# Shaping a nanobody against a glycerophosphodiester phosphodiesterase

The nanobody covers a patch of loops, a helix end and a neighboring strand on a glycerophosphodiester phosphodiesterase from Bacillales, whose sequence here may represent a single domain. All structures and effects on binding are computed, not measured.

Target: MEQLVLDMVKKKGMQEQVFITSFDHYCLERVRQLDDTIGLGLINIGASPAFFPFAKEIHCGYMSIEHQHITEPFIHRCAEEGIQLISWTVNQESDMKLAAQYPSLLICTNELELWAKVSGQNG

Starting nanobody: QVQLVESGGGLVQPGRSLRLSCAASGYPLRYHPVAWYRQAPGKQRELVASIYIGGGTNYADSVKGRFTISRDNGKNTVYLQMNSLKPEDTAVYYCNVYGGGYWGQGTQVTVSS

Backbone model:
Amino acid sequence: MEQLVLDMVKKKGMQEQVFITSFDHYCLERVRQLDDTIGLGLINIGASPAFFPFAKEIHCGYMSIEHQHITEPFIHRCAEEGIQLISWTVNQESDMKLAAQYPSLLICTNELELWAKVSGQNG
Amino acid sequence: QVQLVESGGGLVQPGRSLRLSCAASGYPLRYHPVAWYRQAPGKQRELVASIYIGGGTNYADSVKGRFTISRDNGKNTVYLQMNSLKPEDTAVYYCNVYGGGYWGQGTQVTVSS
């Protein structure tokens, strides 16, 4: 599976336009063993400081964590390590207001118009 | 693999200024948070300044009031204006997008009398 996906990305010349994400962290290791340039994203429900040594080892630039498990220390650590933290799935206004306090944080949402209002992008 | 190129480093006396540039080709920086980092010999790399998609910025305490990060979307370039330089600012300076994964060679800044 991993080699087939990598072959498709290379055939279409998209290596700089995509990143591969997975809940299966062994899959991320296997992808990195096969290709040392493609972007990788670690997905998990919980946030753990143990993810940072792993991310460094495989050159994983993204972490996608369920919004209720993201803490301020985790946000700061991601910024310090140059990792893009993505919060999912943020659909409620109150959760959006919390996320908007952290400009380094990206969200995944089904409510784009509400997010635009909350984040002040209506200007 | 996106590669950002740092430039503008050099040898300067304390109290002087430098402006570092971070440029990319074929990769629009306006869609990504960008940060400057620095690494002095024998130390860990540290975050210096960030500029976010909406234009907000953040700075390490050690550089607040002296350094300014800015973005020129027309030139696809991010800058670090470093004023009132101190010997403690001596380091290799790197830029990266959040999520970049790999680090370039950086640009050397040396502040010495």

Numbering is sequential along each chain, without an antibody scheme. At the start, the binder's CDR3 loop meets target D36, H59, A79, G82, Q84 and S104. Binder Y52 in CDR2 rests on target P103 and S104, while framework Y37 and L47 meet target A79. This design is the current lead as the trials begin.

## 1. G100N

With G100N, is the binder predicted to become less sticky toward the target? Yes, less sticky. Binder G100 in CDR3 only grazes target G82, and the variant has no reliable pose. So light a contact does not explain the loss, and the starting design stays.

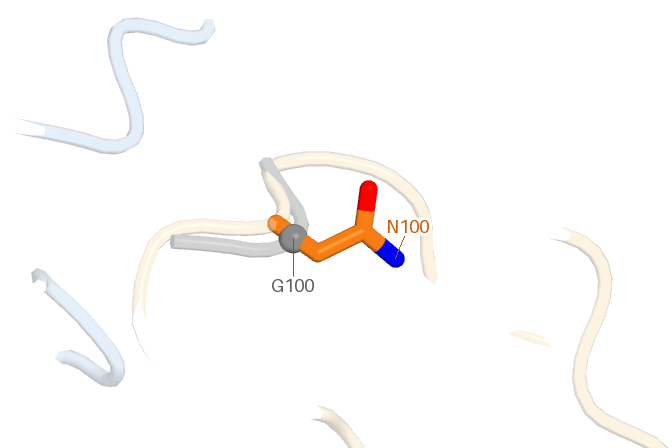
G100N laid onto the earlier pose, with the old side chain gray and the new orange; target residues, blue in close-ups, are too distant to appear. In every panel, a dashed line is a polar contact in that particular model; the text counts only contacts that most of the models share.

## 2. Y102Q

Does Y102Q leave predicted binding better or worse? Worse. Binder Y102 in CDR3 hydrogen-bonds to the backbone of target D36 and lies against D36 and H59. With glutamine, no dependable pose emerges. Glutamine can form hydrogen bonds too, so the ring's reach and flat surface probably matter.

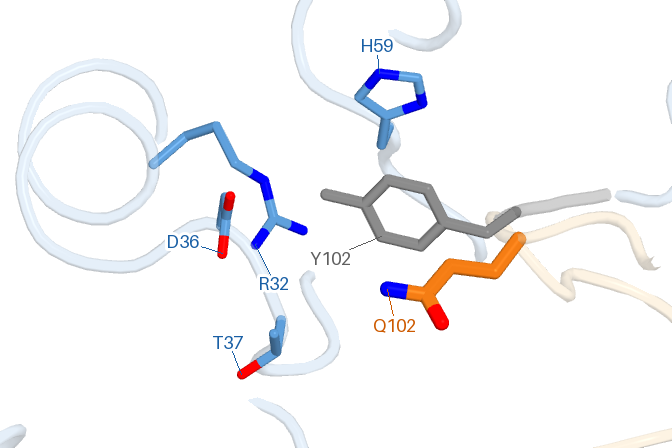
Y102Q laid onto the earlier pose, beside target R32, D36, T37 and H59.

## 3. G26V and G101A

Are G26V and G101A good or bad for predicted binding? Good, and both enter the current lead. Binder position 26 in CDR1 has no lasting target contact either way. In CDR3, A101 keeps the backbone hydrogen bond to target H59 and adds a methyl group against that residue. This is a plausible source of the gain, though the pair is tested together.

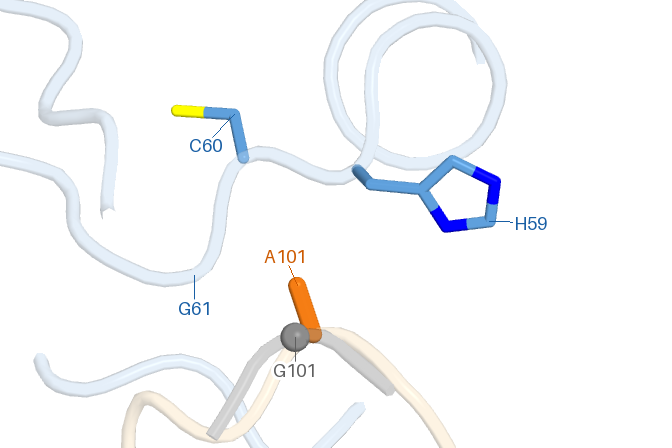
G101A with target H59, C60 and G61.

## 4. R30K, Y31N, Y98F and G100N

Does the variant with R30K, Y31N, Y98F and G100N show enhanced predicted affinity? Yes, and all four are carried forward. The pose shifts. Binder Y98 in CDR3 lies on target A79, Q84 and S104, whereas F98, lacking the hydroxyl, settles against G61, G82, I83 and Q84. In CDR1, binder N31 newly brushes target Y62, and position 30 stays free. Binder N100, unfavorable alone earlier, makes no stable contact.

Binder Y27, P28 and H32 now reach target E16, while the framework lets go of target A79 and E80. No single change can take the credit.

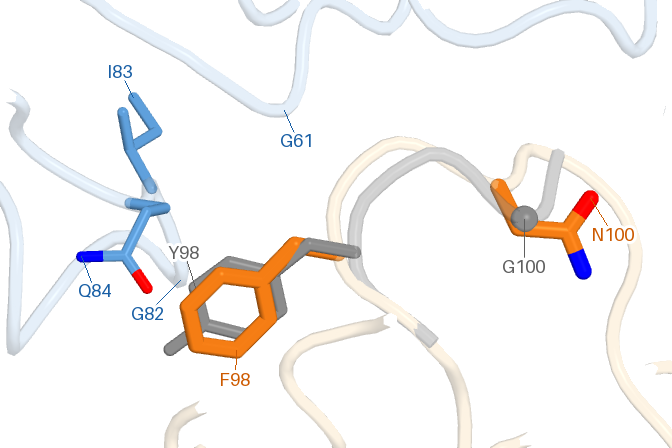
Y98F and G100N near target G61, G82, I83 and Q84, with the old binder laid onto the new pose.

## 5. A101G

If we make A101G, do we lose predicted affinity? Yes, it falls sharply. Binder A101 presses on target H59, which glycine hardly reaches, and a new hydrogen bond from binder H32 to target Y62 does not compensate. This reversal isolates alanine's value, which probably comes from its methyl contact and perhaps a stiffer loop.

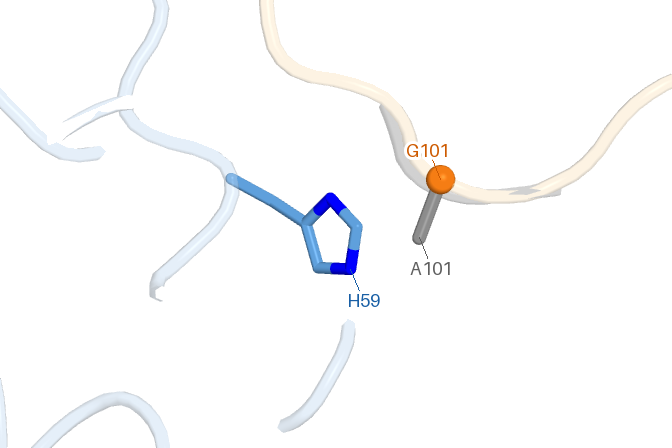
A101G beside target H59.

## 6. G99S

Is the G99S variant expected to be less sticky? Yes, much less. Binder G99 in CDR3 skims target R32, H59, C60, G61 and G82. Serine's contacts are equally light, swapping C60 and G82 for G39 and Y62. They explain little, but the loop may need glycine's small size or backbone freedom.

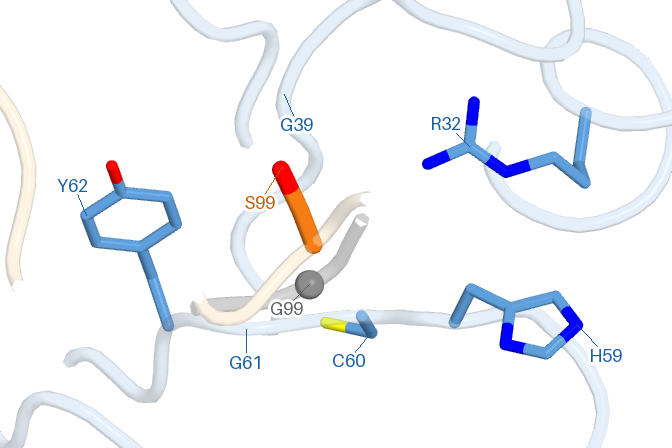
G99S among target R32, G39, H59, C60, G61 and Y62.

## 7. P33Q and Y52L

Do P33Q and Y52L make modelled binding better or worse? Worse. Binder P33 in CDR1 rests on target Y62 and Q84, but glutamine only grazes P103 and S104. At binder position 52, leucine trades tyrosine's contacts with target Q84 and S104 for P103.

The pose moves, releasing target E16, while binder Y37 regains target A79 and E80 and binder Q1 bonds to the target T37 backbone. Losing the aromatic ring may hurt, but either change could be responsible.

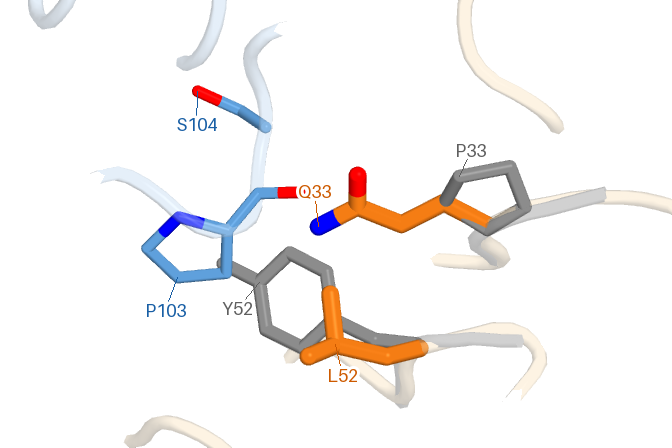
Y52L and P33Q near target P103 and S104, with the old binder laid onto the new pose.

## 8. Y52N and F98H

Are Y52N and F98H predicted to be good or bad for binding? Very bad. In the current lead, binder Y52 covers target Q84 and S104, and F98 covers G61 and G82 through Q84. The variant finds no convincing pose. Both replacements are smaller and more polar, so either may cover this surface poorly.

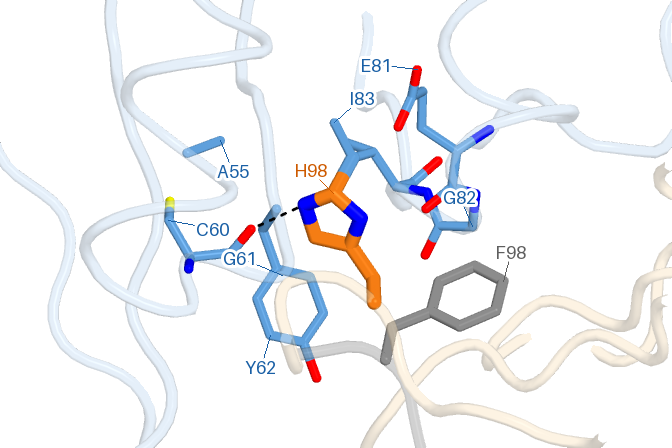
F98H with nearby target residues including G61, Y62, G82 and I83.

## 9. Y27E and G99S

Do Y27E and G99S enhance computed affinity? No, it is greatly diminished, and the pose becomes uncertain. Binder Y27 leans on target E16, where a glutamate could be repelled. However, G99S already gives a large predicted loss alone, so the effect of Y27E is unknown.

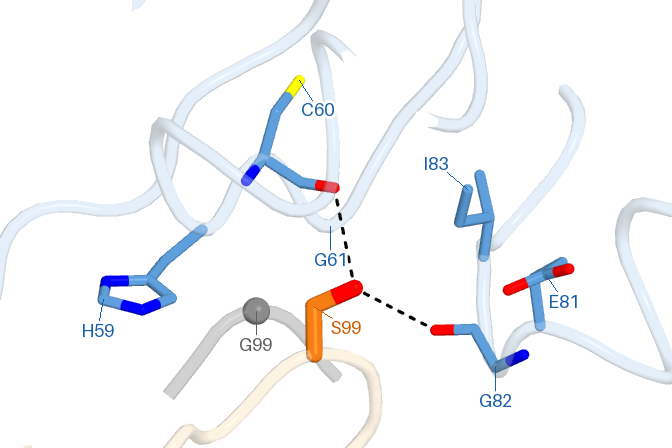
G99S near target H59, C60, G61, E81, G82 and I83.

## 10. P28T and F98P

If we make P28T and F98P, is affinity expected to drop? Yes, it falls. Binder T28 gives up proline's contact with target E16. Binder P98 keeps only target G61, leaving G82, I83 and Q84, probably because its compact ring cannot reach as far. Binder Y52 gains target P103, but binder P33 loses target Y62.

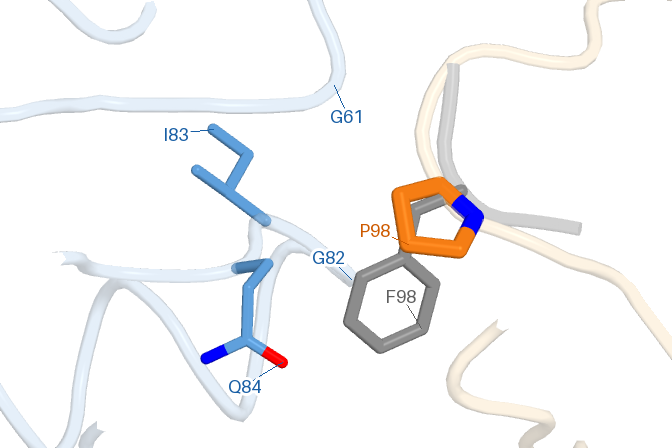
F98P with target G61, G82, I83 and Q84.

## 11. N58D and F98Y

With N58D and F98Y, does the modelled binder become less sticky? Yes, far less, and it has no trustworthy pose. Binder N58 in CDR2 lightly touches target A79, so aspartate might bring a negative charge near target E80 and E81. Tyrosine adds a hydroxyl to the ring that sits against target G61 and G82. Either could disturb the fit.

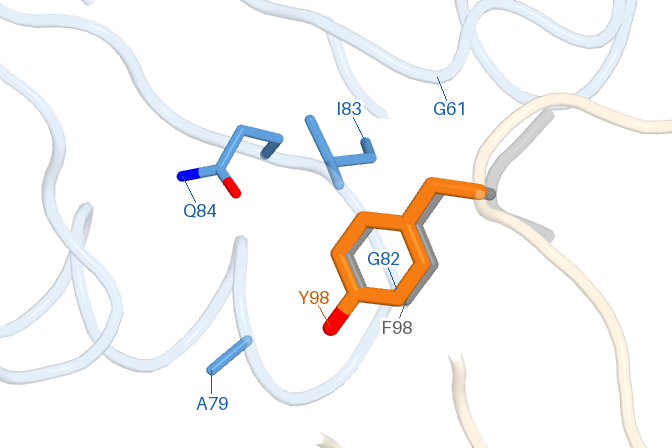
F98Y with target G61, A79, G82, I83 and Q84.

## 12. P28T, P33T, N58D and F98P

Do P28T, P33T, N58D and F98P leave predicted binding better or worse? Worse. In a shifted pose, binder T33 hydrogen-bonds to target Q84 in place of proline's packing on Y62 and Q84, and binder Y52 gains target P103. However, CDR1 loses target E16, and binder P98 retains only target G61 and Q84. Binder D58 makes no lasting contact, though its presence here shows that it can coexist with a defined pose.

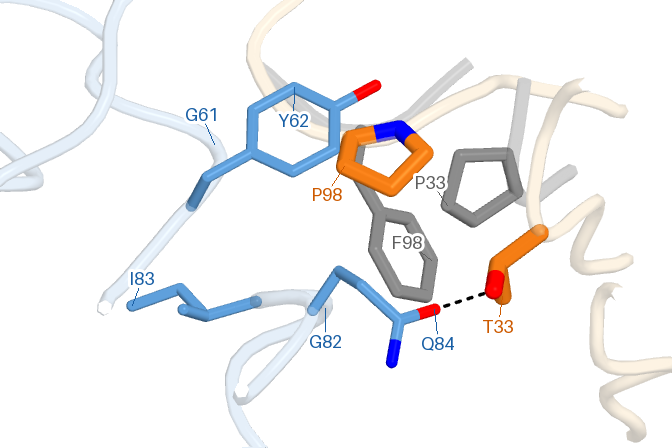
F98P and P33T with target G61, Y62, G82, I83 and Q84.

## 13. G56I and Y102N

Are G56I and Y102N good or bad for computed binding? Very bad, with no reliable pose. Binder G56 in CDR2 just reaches target P103, where isoleucine could crowd the interface. Binder Y102 both hydrogen-bonds to and rests on target D36, a double role that short asparagine may not fill. This echoes Y102Q, although G56I may contribute.

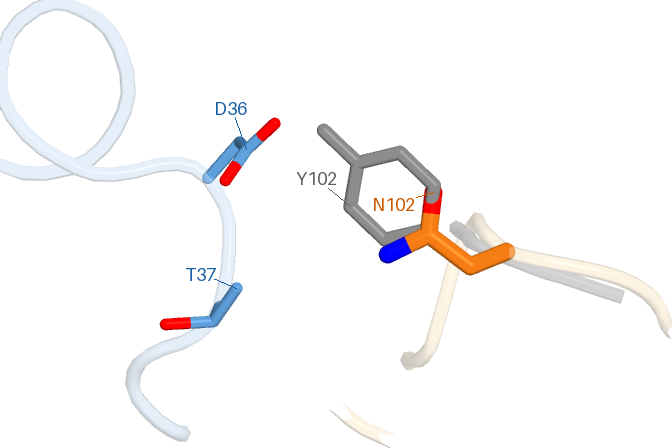
Y102N beside target D36 and T37.

## 14. Y52E and T57W

Does the variant with Y52E and T57W show enhanced predicted affinity? No, it is much diminished, and no clear pose remains. Glutamate puts a charge where the ring of binder Y52 covers target Q84 and S104. Tryptophan adds bulk in CDR2, where binder T57 grazes target P103. Their effects cannot be separated.

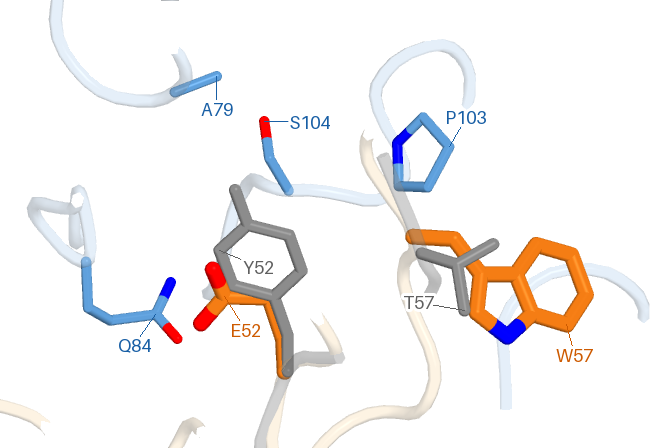
Y52E and T57W laid onto the earlier pose, near target A79, Q84, P103 and S104.

## 15. P33T

If we make P33T alone, do we lose predicted affinity? No, we gain it, and T33 joins the current lead. Threonine only brushes target Q84, whereas proline rests on Y62 and Q84. The pose shifts and CDR1 releases target E16, while binder Y37 hydrogen-bonds to the backbones of target A79 and G82 and lies against E80.

The benefit therefore seems indirect, perhaps from letting the framework settle against the helix end. A similar shift accompanies the predicted loss in trial 7, so framework contact alone appears insufficient.

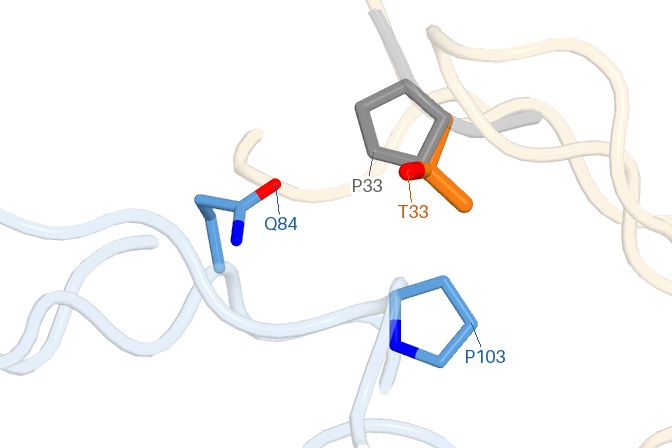
P33T near target Q84 and P103, with the old binder laid onto the new pose.

## 16. Y27H and F98Y

With Y27H and F98Y, is the binder predicted to be less sticky? Yes, less sticky. Binder H27 turns a faint touch on target E16 into packing and a hydrogen bond. Binder Y98 keeps phenylalanine's contacts with target A79, G82 and Q84 and adds S104. These added contacts do not explain the decline, and neither change is kept.

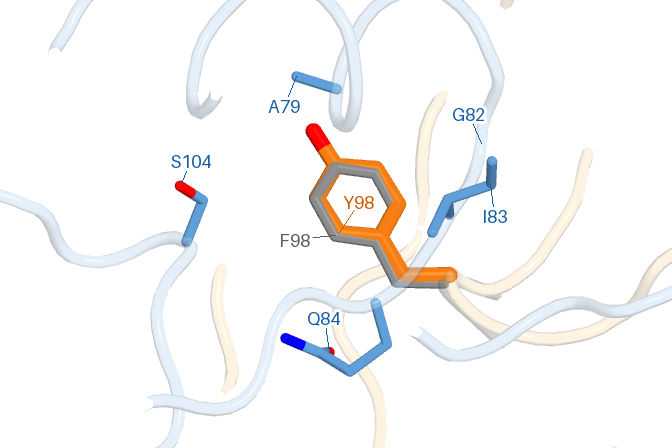
F98Y with target A79, G82, I83, Q84 and S104.

## What this target wants

The best design comes from trial 15 and carries G26V, R30K, Y31N, P33T, Y98F, G100N and G101A. It is predicted to bind far better than the start, with moderate confidence in the modelled interface.

Final nanobody: QVQLVESGGGLVQPGRSLRLSCAASVYPLKNHTVAWYRQAPGKQRELVASIYIGGGTNYADSVKGRFTISRDNGKNTVYLQMNSLKPEDTAVYYCNVFGNAYWGQGTQVTVSS

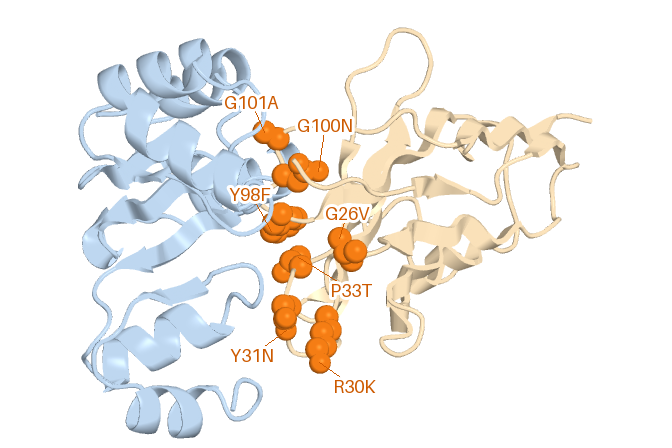
The final complex, with the target pale blue, the binder pale orange and the changed side chains as orange spheres.

The predictions favor a close-fitting CDR3. Binder F98 covers target A79, G82 and Q84, though its advantage over other residues is never isolated. G99 bonds backbone to backbone with target G82, A101 sets a methyl against target H59, and Y102 spans target D36 and H59.

Outside that loop, they favor threonine over proline at binder position 33. The interface also rests on binder Y37 bonding to the target backbone at the helix end, L47 against target A79, and aromatic Y52 over target P103 and S104.

The clearest things to avoid are serine at binder position 99, glycine at 101 and glutamine at 102. Replacing Y52 or F98 also looks unfavorable, but only paired or larger sets of changes test this. Contact with target E16 appears dispensable, and extra contacts alone do not ensure better predicted binding.